Replacements in a minibinder against a RidA family protein

The target was a RidA family protein from Chloroflexota, possibly a single domain of it: MAKEVVAGNPGAPFAKAIKINGLMFTSGNCAAGDGIQAQTRQVLSNLEEILQAEGSSLKDVVKATVYLTNMADFSAMNETYVEIFGDDRPARTTVGVKELARDDFLIEIDLVVAL

The starting design was an 88-residue minibinder: SLDDLDDEELKEKVLYLIGQFEYYGYAEFGYKGSGLSLEERIRKVEEFIAFLREMLERFKDDPELRKKIEAAIKDAEYQLASLRKKAQ

Structure prediction before any mutation:
Amino acid sequence: MAKEVVAGNPGAPFAKAIKINGLMFTSGNCAAGDGIQAQTRQVLSNLEEILQAEGSSLKDVVKATVYLTNMADFSAMNETYVEIFGDDRPARTTVGVKELARDDFLIEIDLVVAL
Amino acid sequence: SLDDLDDEELKEKVLYLIGQFEYYGYAEFGYKGSGLSLEERIRKVEEFIAFLREMLERFKDDPELRKKIEAAIKDAEYQLASLRKKAQ
Repeated sequence: MAKEVVAGNPGAPFAKAIKINGLMFTSGNCAAGDGIQAQTRQVLSNLEEILQAEGSSLKDVVKATVYLTNMADFSAMNETYVEIFGDDRPARTTVGVKELARDDFLIEIDLVVAL
Repeated sequence: SLDDLDDEELKEKVLYLIGQFEYYGYAEFGYKGSGLSLEERIRKVEEFIAFLREMLERFKDDPELRKKIEAAIKDAEYQLASLRKKAQ
């Protein structure tokens, strides 16, 4: 089965997502915003747009990987995350990391989606 | 140099630089691994914002591009504020 590329924005050194064998793997997504809850909401909104453009939605997510620069944000992130995923919660990994690509980013999320 | 580009080439370069800024410290913008001091990184982000404001004026008749440039300025301002806080 050949992979299918969902092309990235100009200048991005990666695809938005790769589709193969009935799965879609998104690149990590970050977003500017004032605080962890604003960034979590914006990241998940951006990811949902990518999924919807490919005929899918957050309901089809099977795995989420969440990277936080400060684990003190875990509870506030969860509050927004649960609000958005509702009852359709995927498997999840959450880890603290030393830093993300930009100094203002607090969270990064990538998804695996069942197509 | 950017001065050597016609408007179509310049538009393409602007969009490319915006994309590079969104996820990676482009070398011109002094990302964390670049070896540049915090002060130098601040200066490079300030220069990028100034460039984008110049491009807003240059492309005032292209509302779609202007929207992207305005969003990129706001995006860069978040990074700048974060860098300045670290410098205090």

The site was built from three target loops: Asn9 to Phe14, mostly nonpolar; Ala32 to Asp34; and the highly charged stretch from Glu99 to Phe105. The binder's first helix and the loop after it met the nonpolar stretch, while its Tyr78, on the third helix, lay against the Ala32 loop. At the charged loop, binder Lys32, Arg41 and Lys86 formed salt bridges with target Asp103, and binder Asp75 paired with target Arg102.

All structures and binding effects described here were computed, not measured. Each mutant was made from the best design so far, called the reference, and compared with it. Replacements were always in the binder.

Leu15Glu/Ser82Ala changed a first-helix leucine that grazed target Pro10 and a third-helix serine packed against target Asp103 and Asp104. The calculation favored this mutant, and it became the reference. Both new residues kept the old contacts, while binder Gln79 gained hydrogen bonds to Asp103 and the Asp104 backbone, and binder Lys32 lost its bridge to Asp103. Alanine suits a helix and may have seated it better, though neither replacement was tested alone.

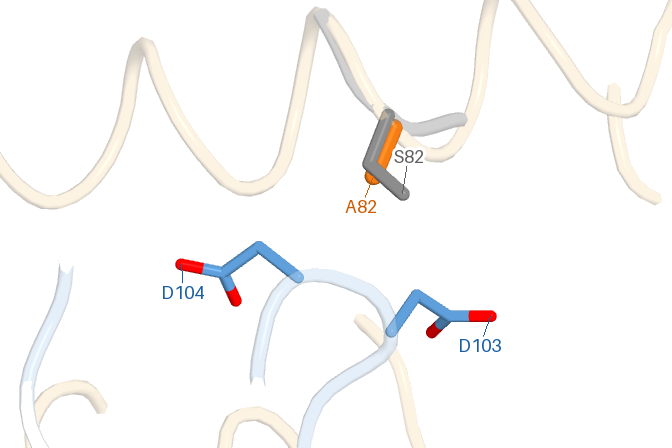
Ser82Ala beside target Asp103 and Asp104, with the old side chain gray, the new one orange and target residues blue. Each close-up shows one of several predicted models, with close polar atoms joined by dashes; only those that persist from model to model count as bonds in the text.

In Gln20Phe/Glu22Gly/Tyr78Arg/Gln79Ala, the original Gln20 brushed target Pro10 and Gly11, and the Glu22 backbone hydrogen-bonded to target Arg102. Tyr78 covered target Ala32 to Asp34 and Asp104, and Gln79 bonded to target Asp103 and Asp104. The mutant ranked lower. It could not be placed reliably on the target, perhaps because it disturbed both contacting helices at once.

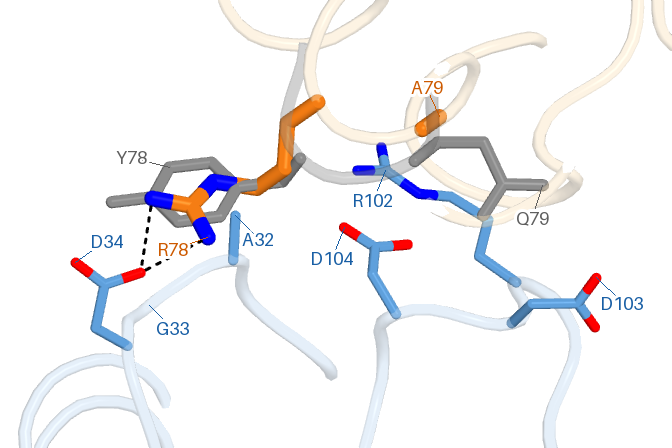
Tyr78Arg and Gln79Ala with target Ala32 to Asp34 and Arg102 to Asp104.

Gly25Tyr/Tyr78Asn/Gln79Phe altered the same third-helix pair, along with a loop glycine that lightly touched target Arg102. This combination was predicted to impair binding. Tyr25 reached target Pro13 and Phe79 packed on Arg102, but Asn78 only skimmed target Ala32 and Asp104, and the hydrogen bonds from position 79 disappeared. A small amide probably could not cover the surface that the tyrosine ring had covered.

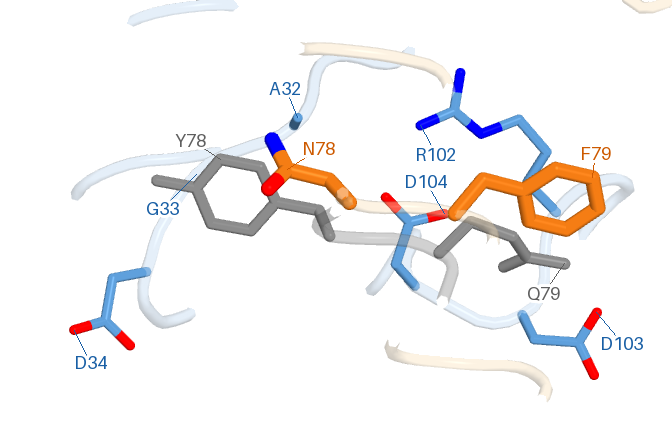
Gln79Phe and Tyr78Asn with target Ala32 to Asp34 and Arg102 to Asp104.

Tyr24Gly removed a loop side chain that rested on target Pro13, Phe14 and Ala101. The mutant was expected to be a stronger binder and became the reference. Gly24 made no lasting target contact, and the backbone bond from binder Glu22 to target Arg102 was lost too, so contacts did not explain the gain. Glycine may have relieved strain in the loop.

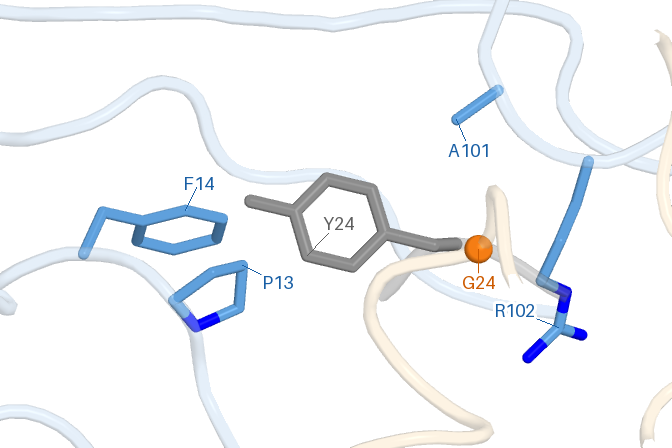
Tyr24Gly near target Pro13, Phe14, Ala101 and Arg102.

Tyr16Met/Gln79Leu exchanged a first-helix ring lying on target Gly11 and the glutamine bonded to target Asp103 and Asp104. Predicted binding was essentially unchanged, and the reference stayed. Met16 just reached target Pro10 and Gly11, while Leu79 packed on Asp103 without hydrogen bonds. Those bonds were apparently dispensable if a suitable side chain filled the space.

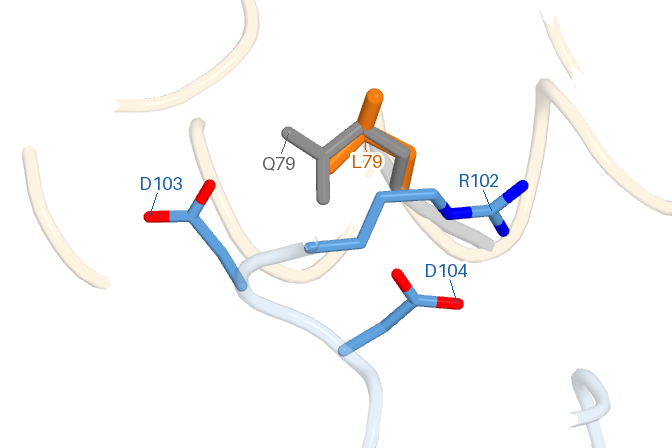
Gln79Leu beside target Arg102, Asp103 and Asp104.

Gln20Asn/Phe21Gln/Tyr78Arg/Gln79Ala involved two first-helix residues, packed on target Gly11 and Arg102 respectively, plus the tyrosine over target Ala32 and Gly33 and its hydrogen-bonding neighbor. The calculation strongly disfavored it. No trustworthy arrangement of the complex emerged. Losing two aromatic rings may have removed too much packing, but the four effects could not be separated.

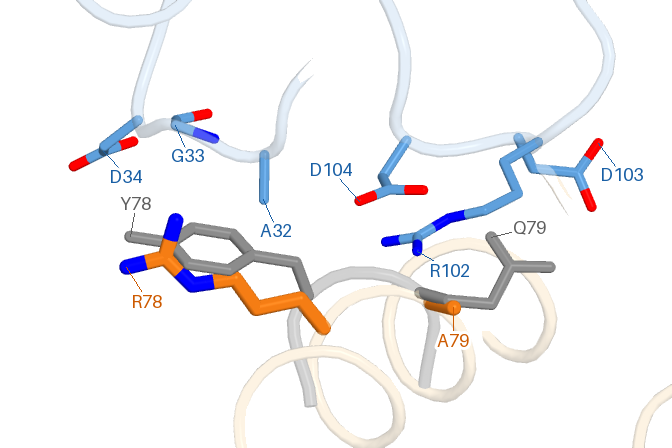
Tyr78Arg and Gln79Ala shown against target Ala32 to Asp34 and Arg102 to Asp104.

Glu22Gly/Gln79His replaced a glutamate in faint contact with target Asn9, Arg102 and Phe105, and the glutamine bonded to target Asp103 and Asp104. A weaker binder was predicted. Gly22 lost touch with the target, His79 shifted onto Arg102, and binder Tyr78 and Leu83 came away from Asp104 and Asp103, respectively. The ring may have fitted poorly, and glycine may have loosened the first helix.

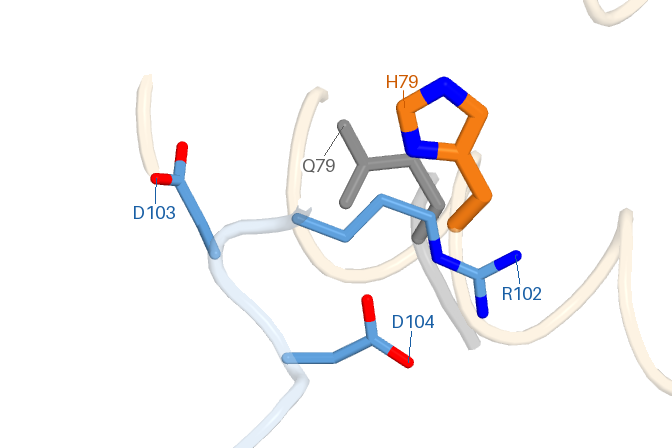
Gln79His beside target Arg102, Asp103 and Asp104.

Arg41Ser/Gln79Asn/Leu83Phe changed three residues around target Asp103: a second-helix salt bridge partner, a hydrogen bond donor and a packing leucine. It ranked below the reference. Ser41 and Phe83 made no stable target contact, and Asn79 lay on target Arg102. Binder Lys32 regained its bridge to Asp103 and binder Glu22 bonded to target Asn9, but these seemingly did not offset the dismantling of the aspartate's pocket.

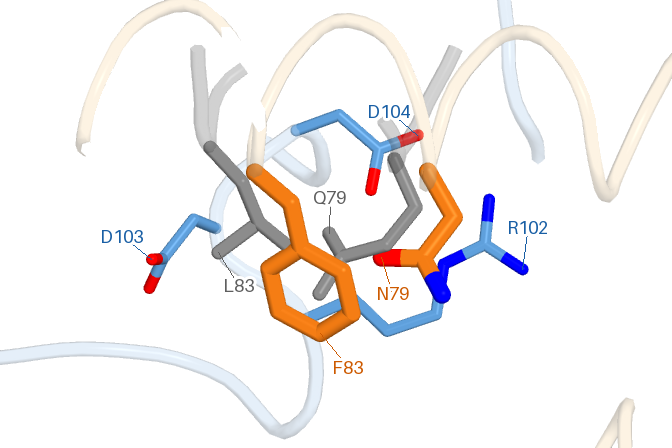
Gln79Asn and Leu83Phe near target Arg102, Asp103 and Asp104.

Before Tyr16Glu/Gln20Phe/Glu22Gly/Tyr78Arg, positions 16 and 20 packed on target Gly11, position 22 was at the edge of the interface, and Tyr78 lay on target Ala32, Gly33 and Asp104. The mutant was expected to be a much weaker binder. Its placement on the target was uncertain. Although arginine might seem suited to the nearby aspartates, it is a plausible liability where a flat ring had lain on small residues.

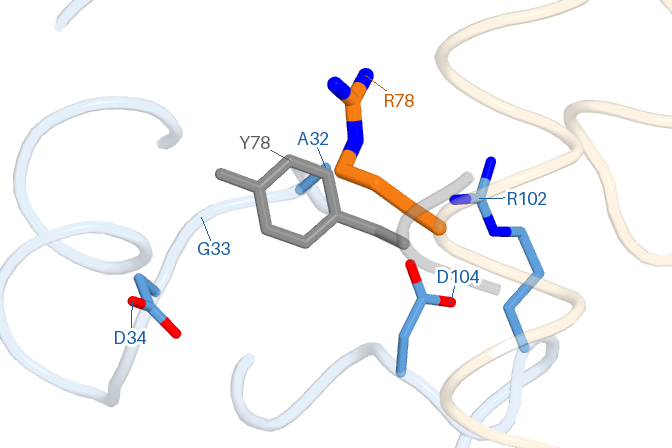
Tyr78Arg with target Ala32 to Asp34, Arg102 and Asp104.

Phe21Val shortened a first-helix side chain packed against target Arg102. On its own, this replacement was disfavored by the calculation. Val21 scarcely reached the arginine, and binder Gln79 moved onto Arg102, giving up its bonds to target Asp103. Aromatic rings pack well against arginine, and removing this one seems to have unsettled the neighboring contacts.

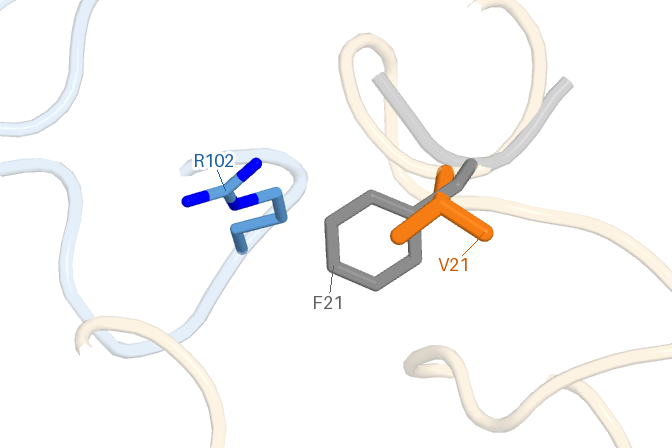
Phe21Val beside target Arg102.

Glu15Met/Tyr31Met/Arg41Leu altered two marginal contacts, with target Pro10 and Ala101 respectively, and the salt bridge from position 41 to target Asp103. The prediction was for impaired binding. Met15 remained marginal, and neither Met31 nor Leu41 held a target contact. Binder Lys32 again bridged to Asp103, but binder Gln79 lost a bond to it and binder Lys86 stopped packing on it. Leucine cannot balance a carboxylate's charge, which was probably part of the cost.

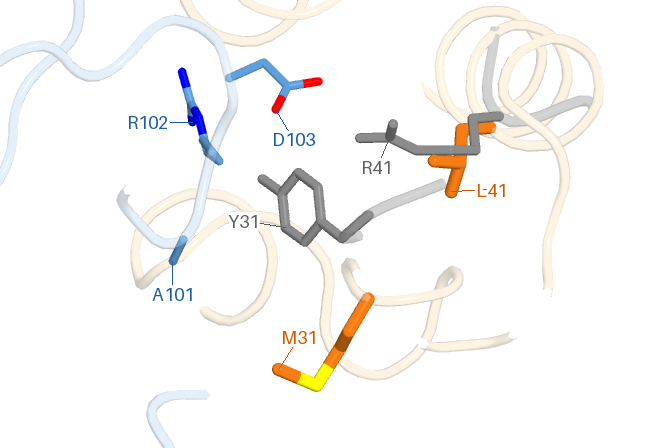
Tyr31Met and Arg41Leu near target Ala101, Arg102 and Asp103.

Phe21Val/Glu22Lys/Gly25Val/Gln79Leu took in the ring on target Arg102, the peripheral glutamate next to it, a loop glycine with no regular contact, and the glutamine bonded to target Asp103 and Asp104. The mutant ranked higher and was adopted as the reference. The backbones of Val21 and Lys22 both hydrogen-bonded to Arg102, Val25 packed on target Pro13, and Leu79 lightly touched the charged loop. Since Phe21Val had been unfavorable alone, the group may have worked together to let the end of the helix close on the arginine.

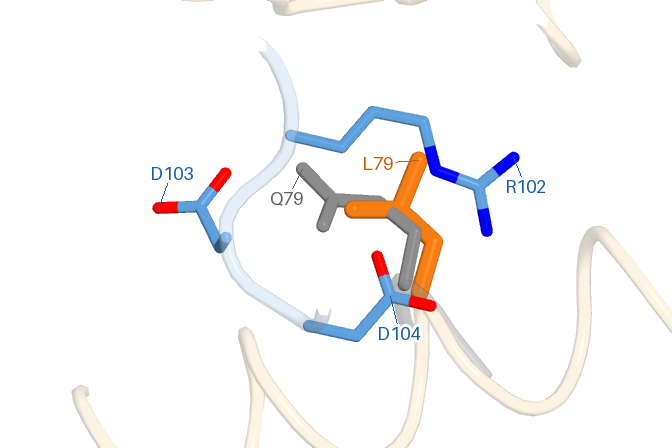
Gln79Leu next to target Arg102, Asp103 and Asp104.

Arg41Trp/Lys86Ala replaced two basic residues, on the second and third helices, that both formed salt bridges with target Asp103. It was predicted to impair binding severely. The model gave no dependable bound position. The likeliest reason was that the aspartate had lost both charge partners, although the bulk of tryptophan could also have interfered.

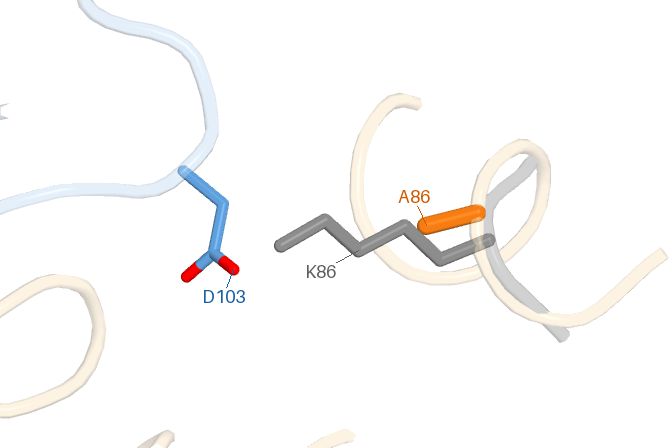
Lys86Ala near target Asp103, with the mutant laid onto the earlier design's pose.

In Gln20Ala/Lys22Gln/Phe29Pro/Ala82Ser, the original Gln20 packed on target Gly11 and bonded to its backbone, the Lys22 backbone held target Arg102, loop residue Phe29 had no settled contact, and Ala82 sat on target Asp103 and Asp104. The calculation disfavored this mutant. Ala20 lost the hydrogen bond and barely reached Gly11, while the other three positions behaved as before. That loss may have mattered, as may proline's constraint on the loop.

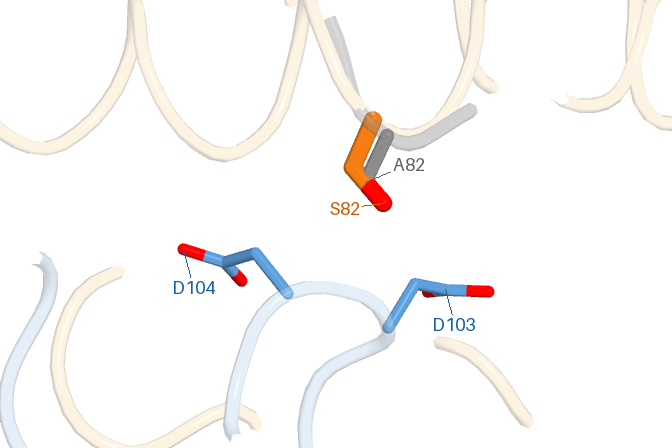
Ala82Ser against target Asp103 and Asp104.

Tyr16Met/Tyr26Gln/Ala27Gly changed the ring on target Gly11 and two loop residues that did not consistently touch the target. It was expected to be a stronger binder and took over as the reference. Met16 grazed target Pro10 and Gly11, and the new loop residues stayed clear. Binder Leu79 gained packing on target Arg102, while binder Lys32 lost some on target Glu99. These small shifts hardly explained the gain, which may have come from the loop's own shape.

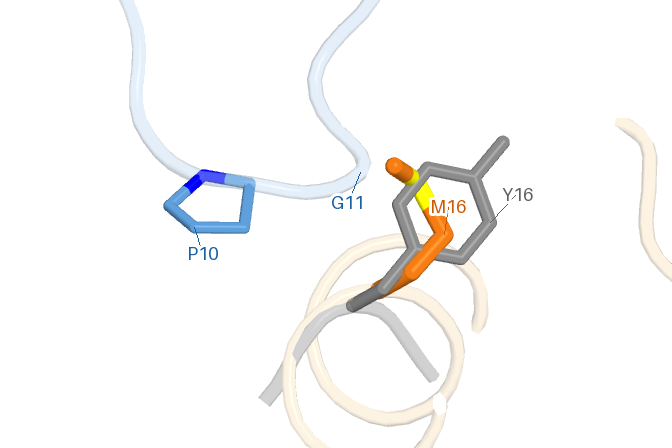
Tyr16Met beside target Pro10 and Gly11.

Gly19Gln/Arg41Asn/Tyr78Gln/Ala82Tyr involved a first-helix glycine close to target Pro10 and Gly11, the arginine paired with target Asp103, the ring over target Ala32 to Asp34, and the alanine against Asp103 and Asp104. It ranked far lower. No convincing complex was found. Enlarging two small residues near the target may have caused clashes, on top of removing a charge and a ring.

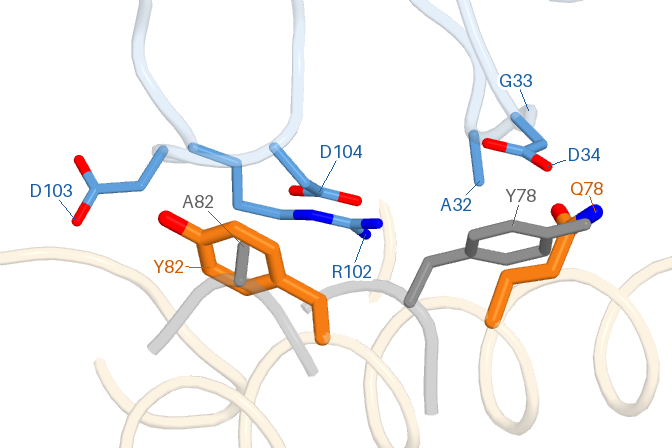
Tyr78Gln and Ala82Tyr with target Ala32 to Asp34 and Arg102 to Asp104.

Met16Phe/Gln20Glu/Asp75Glu/Lys86Arg changed two residues then in light contact with target Gly11, and the third-helix salt bridge partners of target Arg102 and Asp103. A much weaker binder was predicted. Both bridges survived, Phe16 packed on Gly11, Glu20 still grazed it, and Glu75 reached target Ala32. However, binder Val21 and Lys22 lost their backbone bonds to Arg102, and binder Lys32 its bridge to target Glu99. The longer Glu75 may have displaced the arginine, suggesting that geometry mattered as well as charge.

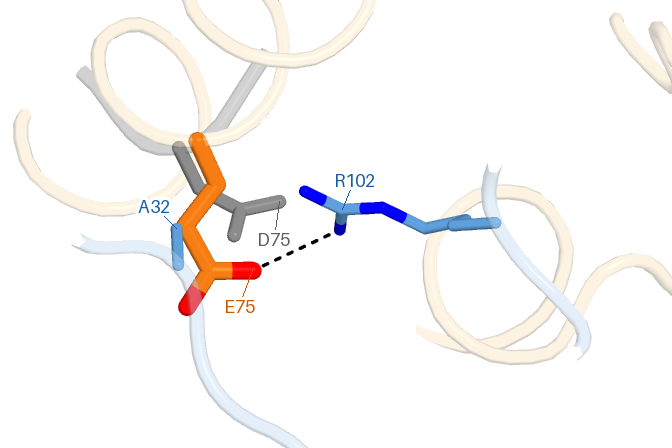
Asp75Glu with target Ala32 and Arg102.

The best design overall was the reference produced by Tyr16Met/Tyr26Gln/Ala27Gly. It ranked far above the start, had a confidently predicted interface, and carried Leu15Glu/Tyr16Met/Phe21Val/Glu22Lys/Tyr24Gly/Gly25Val/Tyr26Gln/Ala27Gly/Gln79Leu/Ser82Ala.

Its sequence was: SLDDLDDEELKEKVEMLIGQVKYGVQGEFGYKGSGLSLEERIRKVEEFIAFLREMLERFKDDPELRKKIEAAIKDAEYLLAALRKKAQ

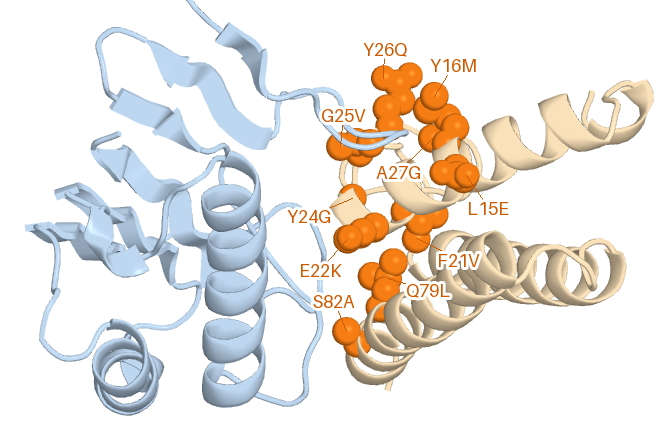
The final complex, with the target pale blue, the binder pale orange and side chains that differ from the start as orange spheres.

For this target, the predictions favored a binder that enclosed the charged loop. Target Asp103 was best served by positive charges from binder Arg41 and Lys86, with a small Ala82 and the nonpolar Leu79 and Leu83 packed around it. Target Arg102 was held by the short acid Asp75 and the backbone at binder positions 21 and 22, while binder Lys32 paired with target Glu99. The other loops took mainly packing contacts: binder Tyr78 on target Ala32 to Asp34, Tyr23 on target Asn9, Ala12 and Phe14, and Val25 on target Pro13. In the binder loop, glycine was favored over tyrosine at position 24, despite making fewer contacts.

The predictions argued against removing the charge at binder position 41, the ring at 78 or the glutamine at 20, and against glycine at 22, bulk at 82 or longer side chains at 75 and 86. Each of these appeared only alongside other replacements, so they are patterns to avoid rather than individually established causes.